User: A methionine, set on a helix among charged residues, marks this site on a protein annotated as RNA signal recognition particle 4.5S RNA. How does the starting minibinder meet it?

Target: MDYVDGFVLPIPADKLKAYCNMAKSAGDIWMEHGALAFRECVIDDATAQGMVSFPEMARASASEVVIFSYIVFKSREHRDEVNKRVMADARIKKNIEEFGELFDCKRMAYGGFKTLVDL

Starting binder: SFLNDEGLTDEEILELKDEGIKLLEKFEEKIFDLTEEDLEKIRQIFKFLVKHQEFLSGKDKGFLLYMMLKVHNVMSMRGYSDEEIDEYFNGN

Computed backbone of the complex, before any changes:
């Protein structure tokens, strides 16, 4: 069953284009090393219907937008192997450094997820 | 010290931040040869820099993120469990 790394973070709204360019570059490296899918999504409909919204979870200010991103792998073992190769790729240091300039590391949620239902 | 930062002035925090970044650069040079003592020192530096992120330049923030991900990767390669790595970054 697939394995998914997930990310939620706020970024300044006026840096969305720069973020997209950096995410594309990083995503290409992950895909070259065998990731099955790479998605970077920006919030559009933030209505929460009485529940907790993504802007609330991310502590986003009025000048920020929320990013929801994920990377799909064949398994936990495949994810660990791909991430190992990506982190050894000489290109990734600059990508991560530029990416990290856009936000405080305390404001990104990150984790690995096992697929419970694969339809 | 990186652990004892109560009562520091902004200038003292900036100086200690610069020292922390320089130390991380040195640890990067031997990233595959870090001792347990090195990892503990790095952990202390990470905690300080994350706590005082408002004092970091954009370049420093980027390097911090890179080093945290790199150290995570190295610990995984050495066979540290998920629980051990979580304790390293999020413990205390």
């Amino acid at each position: 069953m697939d394995y998914v790394d997930g990310f939620v973070l706020p970024i300044p709204a006026d840096k969305l284009k720069a973020y997209c360019n950096m995410a594309k570059s990083a995503g290409d490296i992950w895909m070259e090393h065998g990731a099955l899918a790479f998605r970077e999504c920006v919030i559009d409909d933030a209505t929460a219907q009485g529940m907790v919204s993504f802007p609330e979870m991310a502590r986003a200010s009025a000048s920020e937008v929320v990013i929801f991103s994920y990377i799909v792998f064949k398994s936990r073992e495949h994810r660990d192997e791909v991430n190992k190769r990506v982190m050894a790729d000489a290109r990734i240091k600059k990508n991560i450094e530029e990416f990290g300039e856009l936000f405080d590391c305390k404001r990104m949620a990150y984790g690995g997820f096992k697929t419970l239902v694969d339809l | 010290s990186f652990l004892n930062d109560e009562g520091l002035t902004d200038e003292e925090i900036l100086e200690l931040k610069d020292e922390g970044i320089k130390l991380l650069e040195k640890f990067e040079e031997k990233i595959f040869d870090l001792t347990e003592e090195d990892l503990e020192k790095i952990r202390q530096i990470f905690k300080f820099l994350v706590k005082h992120q408002e004092f970091l330049s954009g370049k420093d923030k980027g390097f911090l993120l890179y080093m945290m991900l790199k150290v995570h990767n190295v610990m995984s390669m050495r066979g540290y469990s998920d629980e051990e790595i979580d304790e390293y970054f999020n413990g205390n």

Reply: Every structure and binding effect here is computed, not measured. The binder's third helix lays Leu65, Tyr66 and Leu69 across a hydrophobic patch formed by target Met87 and Ile96. Binder Glu28 and Asp82 form salt bridges with target Lys93 and Arg76, respectively. Each variant is compared with the incumbent, the best design so far.

User: What does S1N do at the binder's N-terminus?

Reply: It ranks about level, so the starting design stays. Neither serine nor asparagine keeps a contact with the target. Binder Leu65 picks up target Phe99, without evident benefit.

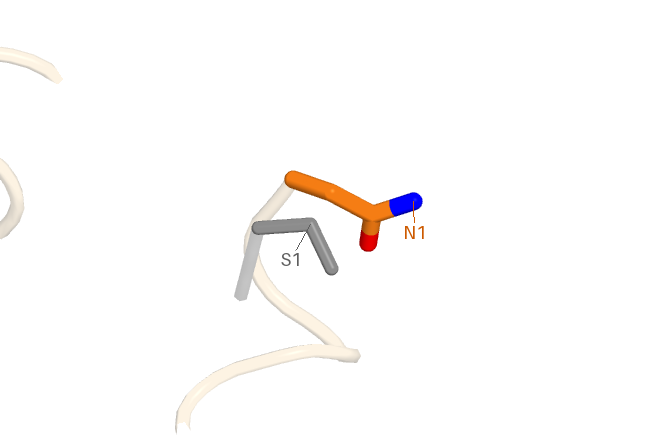
S1N, with the old side chain gray and the new one orange; target residues, blue in close-ups, are too distant to appear here. In every panel, a dashed line is a polar contact in that particular model; only those that persist from model to model count as bonds in the text.

User: And L65K, in helix 3?

Reply: This variant is expected to be a far weaker binder. Leucine rests against target Ile96, whereas with lysine the binder cannot be placed reliably. The likely cost is burying a charge against a hydrophobic surface.

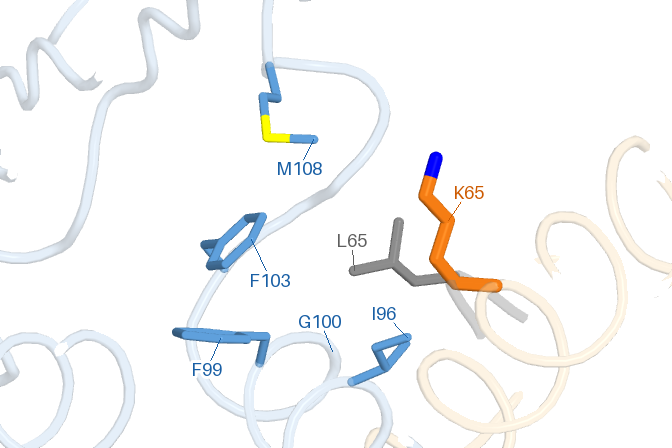
L65K beside target Ile96, Phe99 and Phe103.

User: What about N73Y, further along that helix?

Reply: The calculation has no real preference, and asparagine stays. It touches target Lys84 and Met87; tyrosine keeps Met87 and hydrogen-bonds to target Asn83 and Tyr110. Those new bonds may only repay the cost of displacing water.

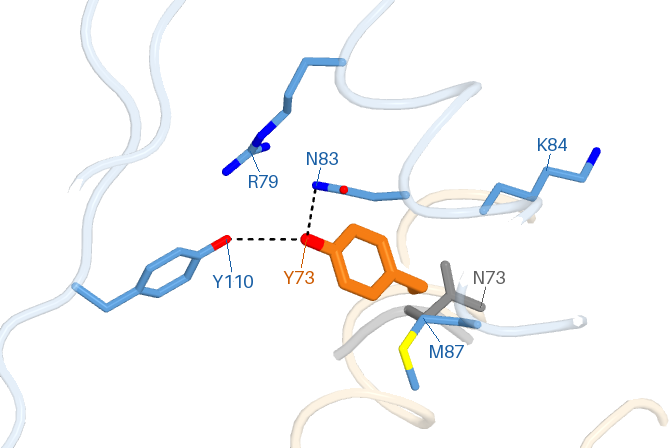
N73Y among target Asn83, Lys84, Met87 and Tyr110.

User: How does L69M, also in helix 3, fare?

Reply: It is predicted to bind more tightly and becomes the incumbent. Methionine keeps leucine's contacts with target Met87 and Ile96 and also reaches Trp30. Its longer, flexible chain probably fits this hydrophobic patch better. Elsewhere, binder Leu65 gains target Phe103, while binder Lys61 loses its salt bridge to target Asp104.

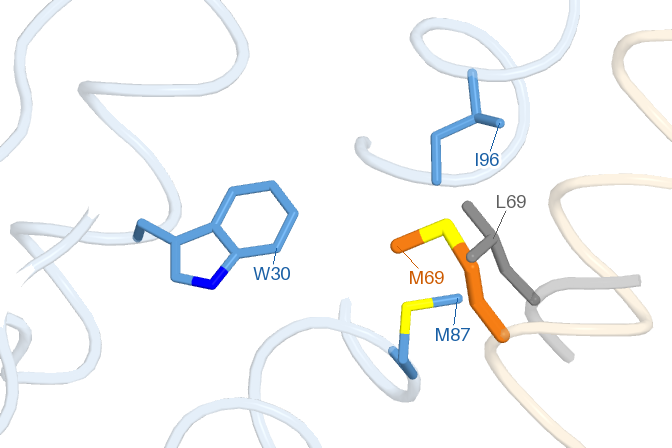
L69M with target Trp30, Met87 and Ile96.

User: And K70F, next door?

Reply: The calculation strongly disfavors it. Lysine lies against target Met87 and hydrogen-bonds to its backbone; with phenylalanine, no dependable complex emerges. The rigid ring may be too bulky for that space.

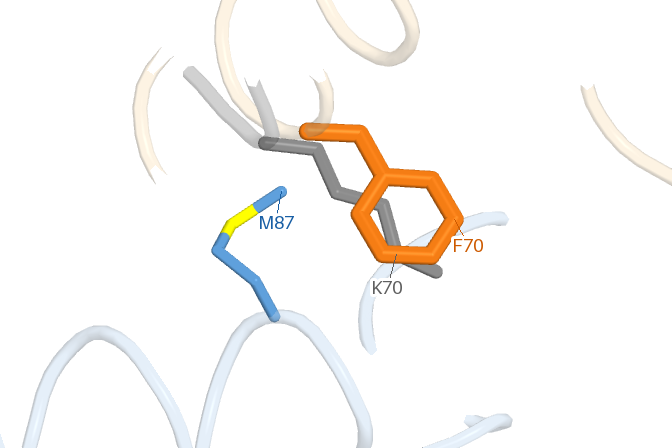
K70F next to target Met87.

User: What happens with F63Y, earlier in the helix?

Reply: Predicted binding is essentially unchanged, so the mutation is not kept. Either ring leans on target Lys93, and the hydroxyl adds no new partner.

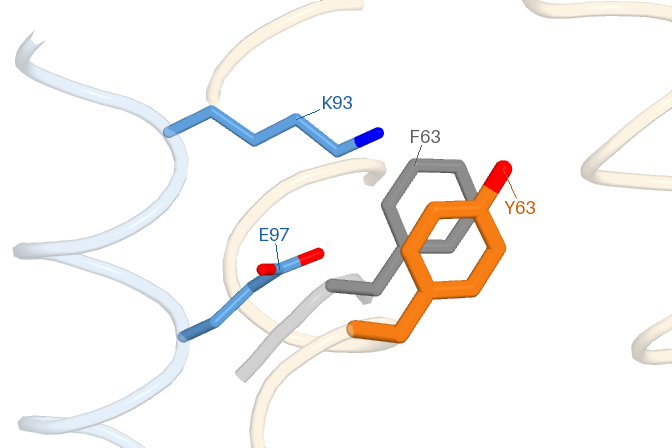
F63Y near target Lys93 and Glu97.

User: And its neighbor, G62I?

Reply: That ranks far lower. Glycine just grazes target Ile96, Glu97 and Gly100, and the isoleucine variant has no trustworthy binding geometry. Having no side chain here probably lets helix 3 sit close to the target.

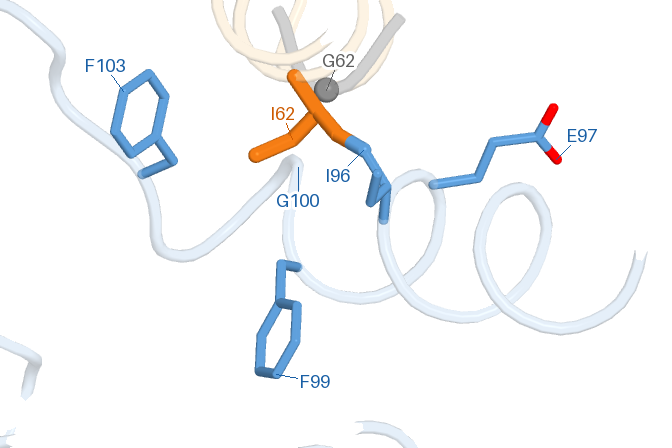
G62I facing target Ile96, Glu97 and Gly100.

User: Suppose E28F, L65R and D82K come together, in helices 1, 3 and 4.

Reply: Binding is predicted to be much weaker, with no reliable placement. The mutations remove the acids paired with target Lys93 and Arg76, and put a charge where leucine meets target Ile96, Phe99 and Phe103. Each is plausibly harmful, but their effects cannot be separated.

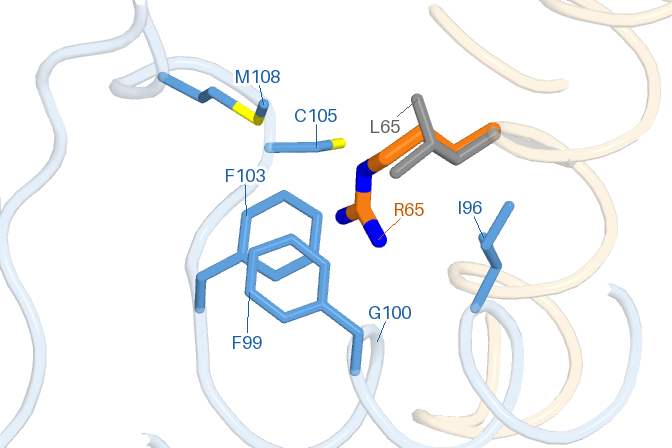
L65R, laid onto the earlier design's pose, with target Ile96, Phe99 and Phe103.

User: Back in helix 3, what does K70I do?

Reply: It ranks alongside the incumbent, which stays. Isoleucine still touches target Met87 but gives up the backbone hydrogen bond, and binder Phe32 gains target Lys84. That bond therefore looks dispensable, suggesting that phenylalanine's problem here is shape.

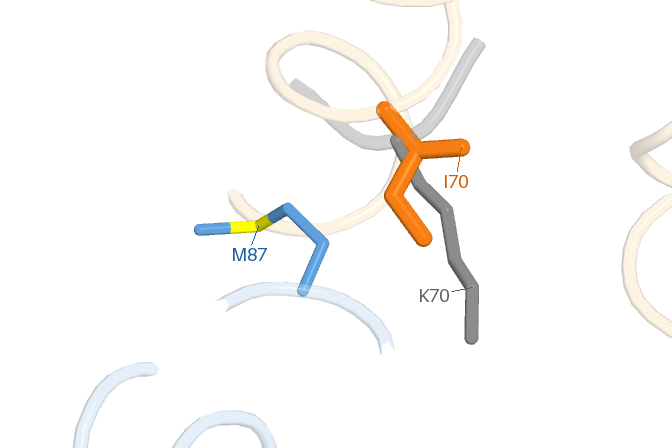
K70I beside target Met87.

User: How about Q53E, in helix 2?

Reply: It is neither favored nor disfavored, and glutamine remains. Glutamine contacts target Lys106; glutamate instead meets target Asp104 and Cys105, hydrogen-bonding to the latter's backbone. Binder Lys61 also regains its salt bridge. Repulsion between the new acid and target Asp104 may cancel these gains.

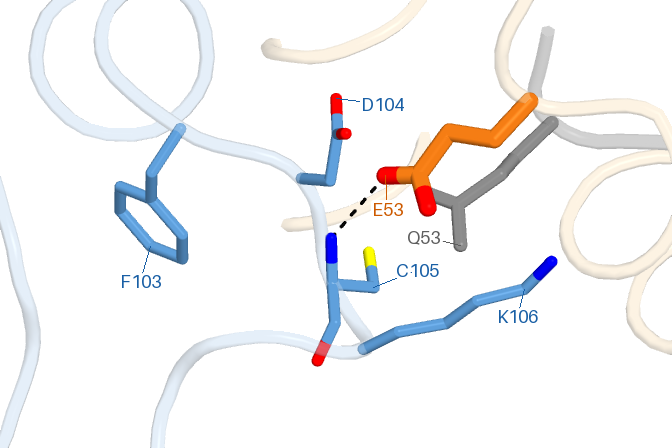
Q53E with target Asp104, Cys105 and Lys106.

User: And E28M, in helix 1?

Reply: A weaker binder is expected. Glutamate's salt bridge to target Lys93 disappears, methionine finds no lasting partner, and binder Phe63 loses that same lysine. The acid may both attract the lysine and hold it against the ring.

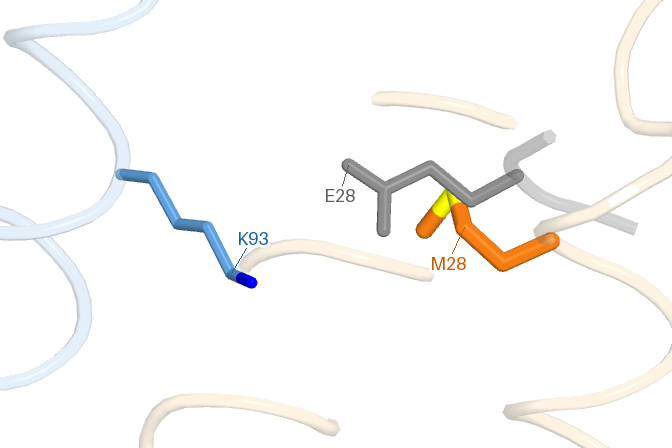
E28M near target Lys93.

User: What does K61E do in helix 3?

Reply: It is predicted to bind far more weakly. Lysine only brushes target Gly100 and Phe103; glutamate brushes Gly100 alone, and binder Leu65 loses Phe103. These small changes hardly explain so large a drop, though repulsion from nearby target Asp104 might.

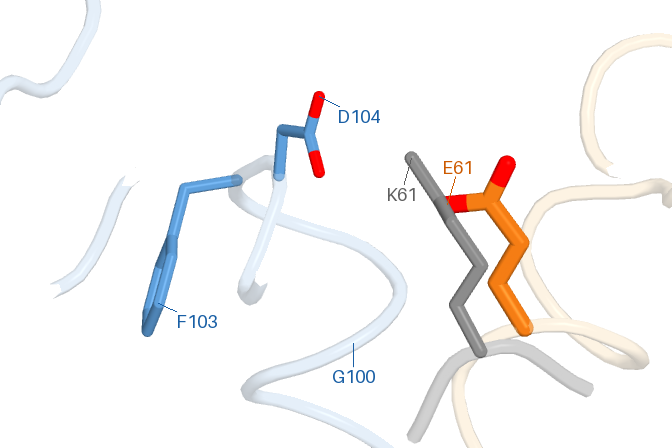
K61E with target Gly100, Phe103 and Asp104.

User: What about K51Q and Q53D in helix 2, with K70L in helix 3?

Reply: Together they rank about the same, and none is carried forward. Binder position 51 loses a glancing contact with target Lys106. Binder Asp53 forms a salt bridge to that lysine, where glutamine simply touches it, but sits near the like charge of target Asp104. Binder Leu70 keeps target Met87 without the hydrogen bond, much as isoleucine does.

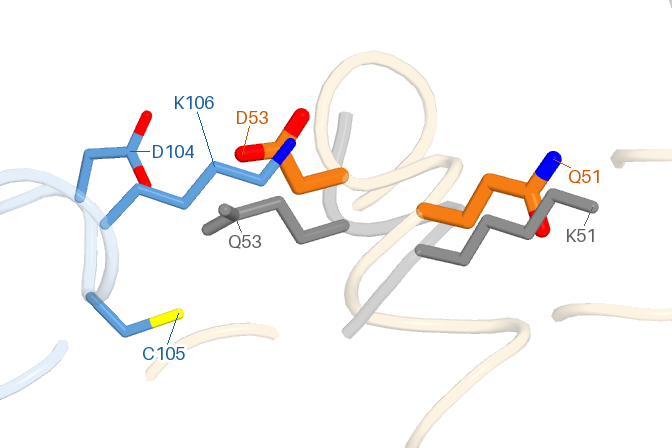
Q53D and K51Q beside target Asp104, Cys105 and Lys106.

User: And F32Y, in the loop after helix 1, with F63Y and L65V in helix 3?

Reply: This variant ranks far higher and becomes the incumbent. Binder Tyr32 settles on target Lys84, where phenylalanine has no stable contact. Binder Tyr63 adds target Glu97 to Lys93, and the smaller Val65 keeps target Ile96 and Phe103 while releasing Phe99.

The helix seems to reseat: binder Tyr66 takes over from Lys70 in bonding to the backbone of target Met87, binder Lys61 closes on target Phe103, and binder Met69 leaves target Ile96. F63Y alone is neutral, so the gain probably needs one or both of the others, but no single mutation can be credited.

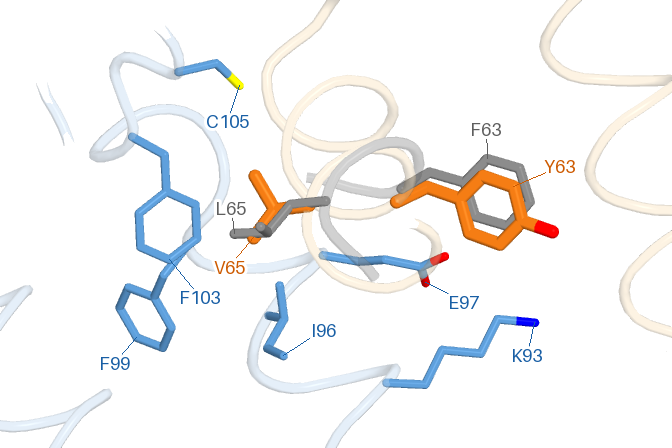
L65V and F63Y with target Lys93, Ile96, Glu97 and Phe103.

User: How do K26E in helix 1 and K61R and M77T in helix 3 fare together?

Reply: They are heavily disfavored by the calculation. Binder position 26 has no persistent contact either way. Binder Arg61 keeps lysine's backbone bond to target Phe103 and adds one to Glu101, but stops packing against Phe103. Binder Thr77 retains target Lys84 and loses Asp80. Despite some new packing elsewhere, binder Tyr32 leaves target Lys84, and binder Lys59 and Tyr63 leave target Glu97. The losses may outweigh the gains, though the responsible mutation is unclear.

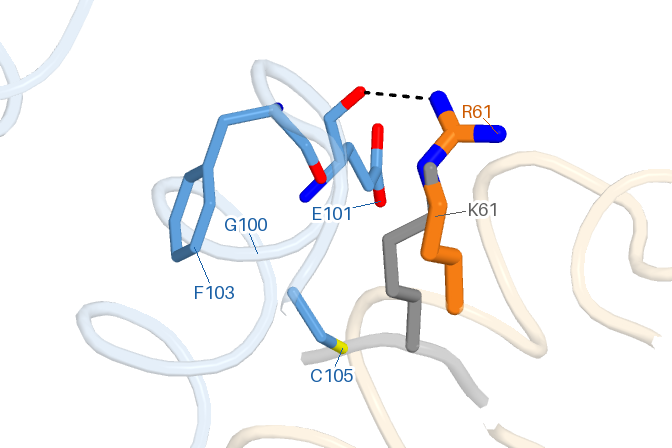
K61R near target Gly100, Glu101 and Phe103.

User: What about Y32Q in the loop, with G58Y and K70F in helix 3?

Reply: The variant is expected to be a much weaker binder, and its placement is uncertain. It removes the ring lying on target Lys84 and adds bulk where glycine skims target Glu97, Gly100 and Glu101. K70F, beside target Met87, is damaging alone in an earlier incumbent, so the other two cannot be judged.

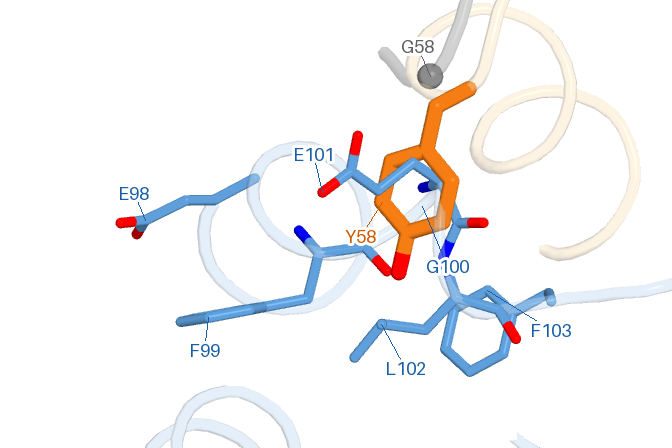
G58Y, laid onto the earlier design's pose, with target Phe99, Gly100 and Glu101.

User: And L8M, in the N-terminal loop?

Reply: The ranking barely moves, and the incumbent stays. Neither side chain holds on to the target. Binder His72 gains target Tyr110, with no apparent advantage.

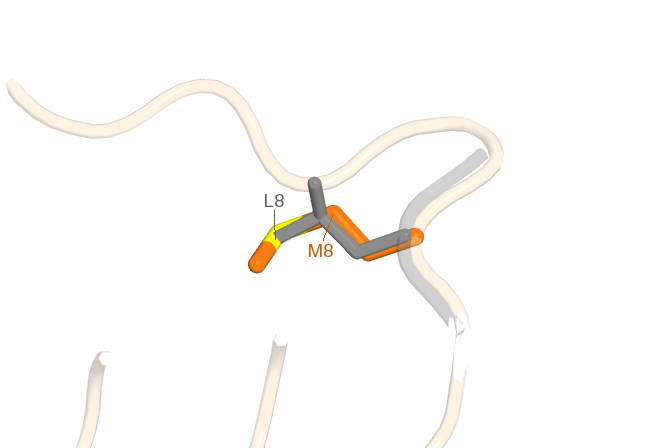
L8M, with no target residue near enough to draw.

User: Which design comes out best overall?

Reply: The one carrying F32Y, F63Y, L65V and L69M. It ranks far higher than the start, and its interface is confidently predicted.

Final binder: SFLNDEGLTDEEILELKDEGIKLLEKFEEKIYDLTEEDLEKIRQIFKFLVKHQEFLSGKDKGYLVYMMMKVHNVMSMRGYSDEEIDEYFNGN

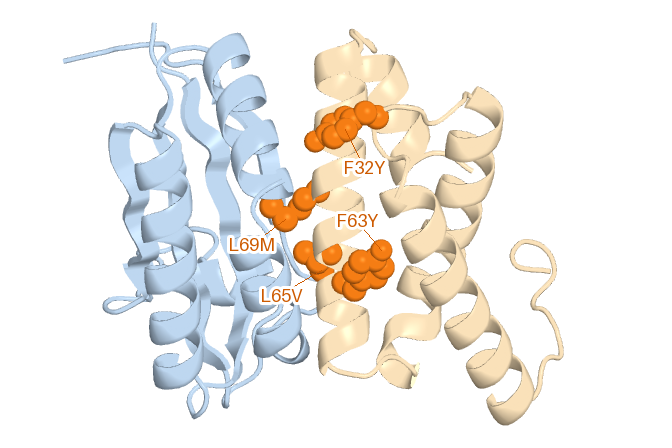
The final complex, with the target pale blue, the binder pale orange, and side chains that differ from the start as orange spheres.

User: So what does this target want from a binder?

Reply: The predictions favor a helix with well-fitted hydrophobic side chains: binder Val65 on target Ile96 and Phe103, binder Tyr66 on target Met87, Lys93 and Ile96, and a flexible Met69 reaching target Trp30. Valine is favored as part of a set with binder Tyr32 and Tyr63, whose rings lie along target lysines.

Around that core, they favor an acid at binder position 28 for target Lys93, lysine at 61 and glycine at 62. Binder Met77 and the salt-bridging Asp82 also sit in the interface, though neither is changed alone. Position 70 accepts lysine or a branched aliphatic chain.

They disfavor charge at binder position 65, an acid at 61, bulk at 62 and phenylalanine at 70. Extra polar contacts at 53 or 73 bring no predicted gain.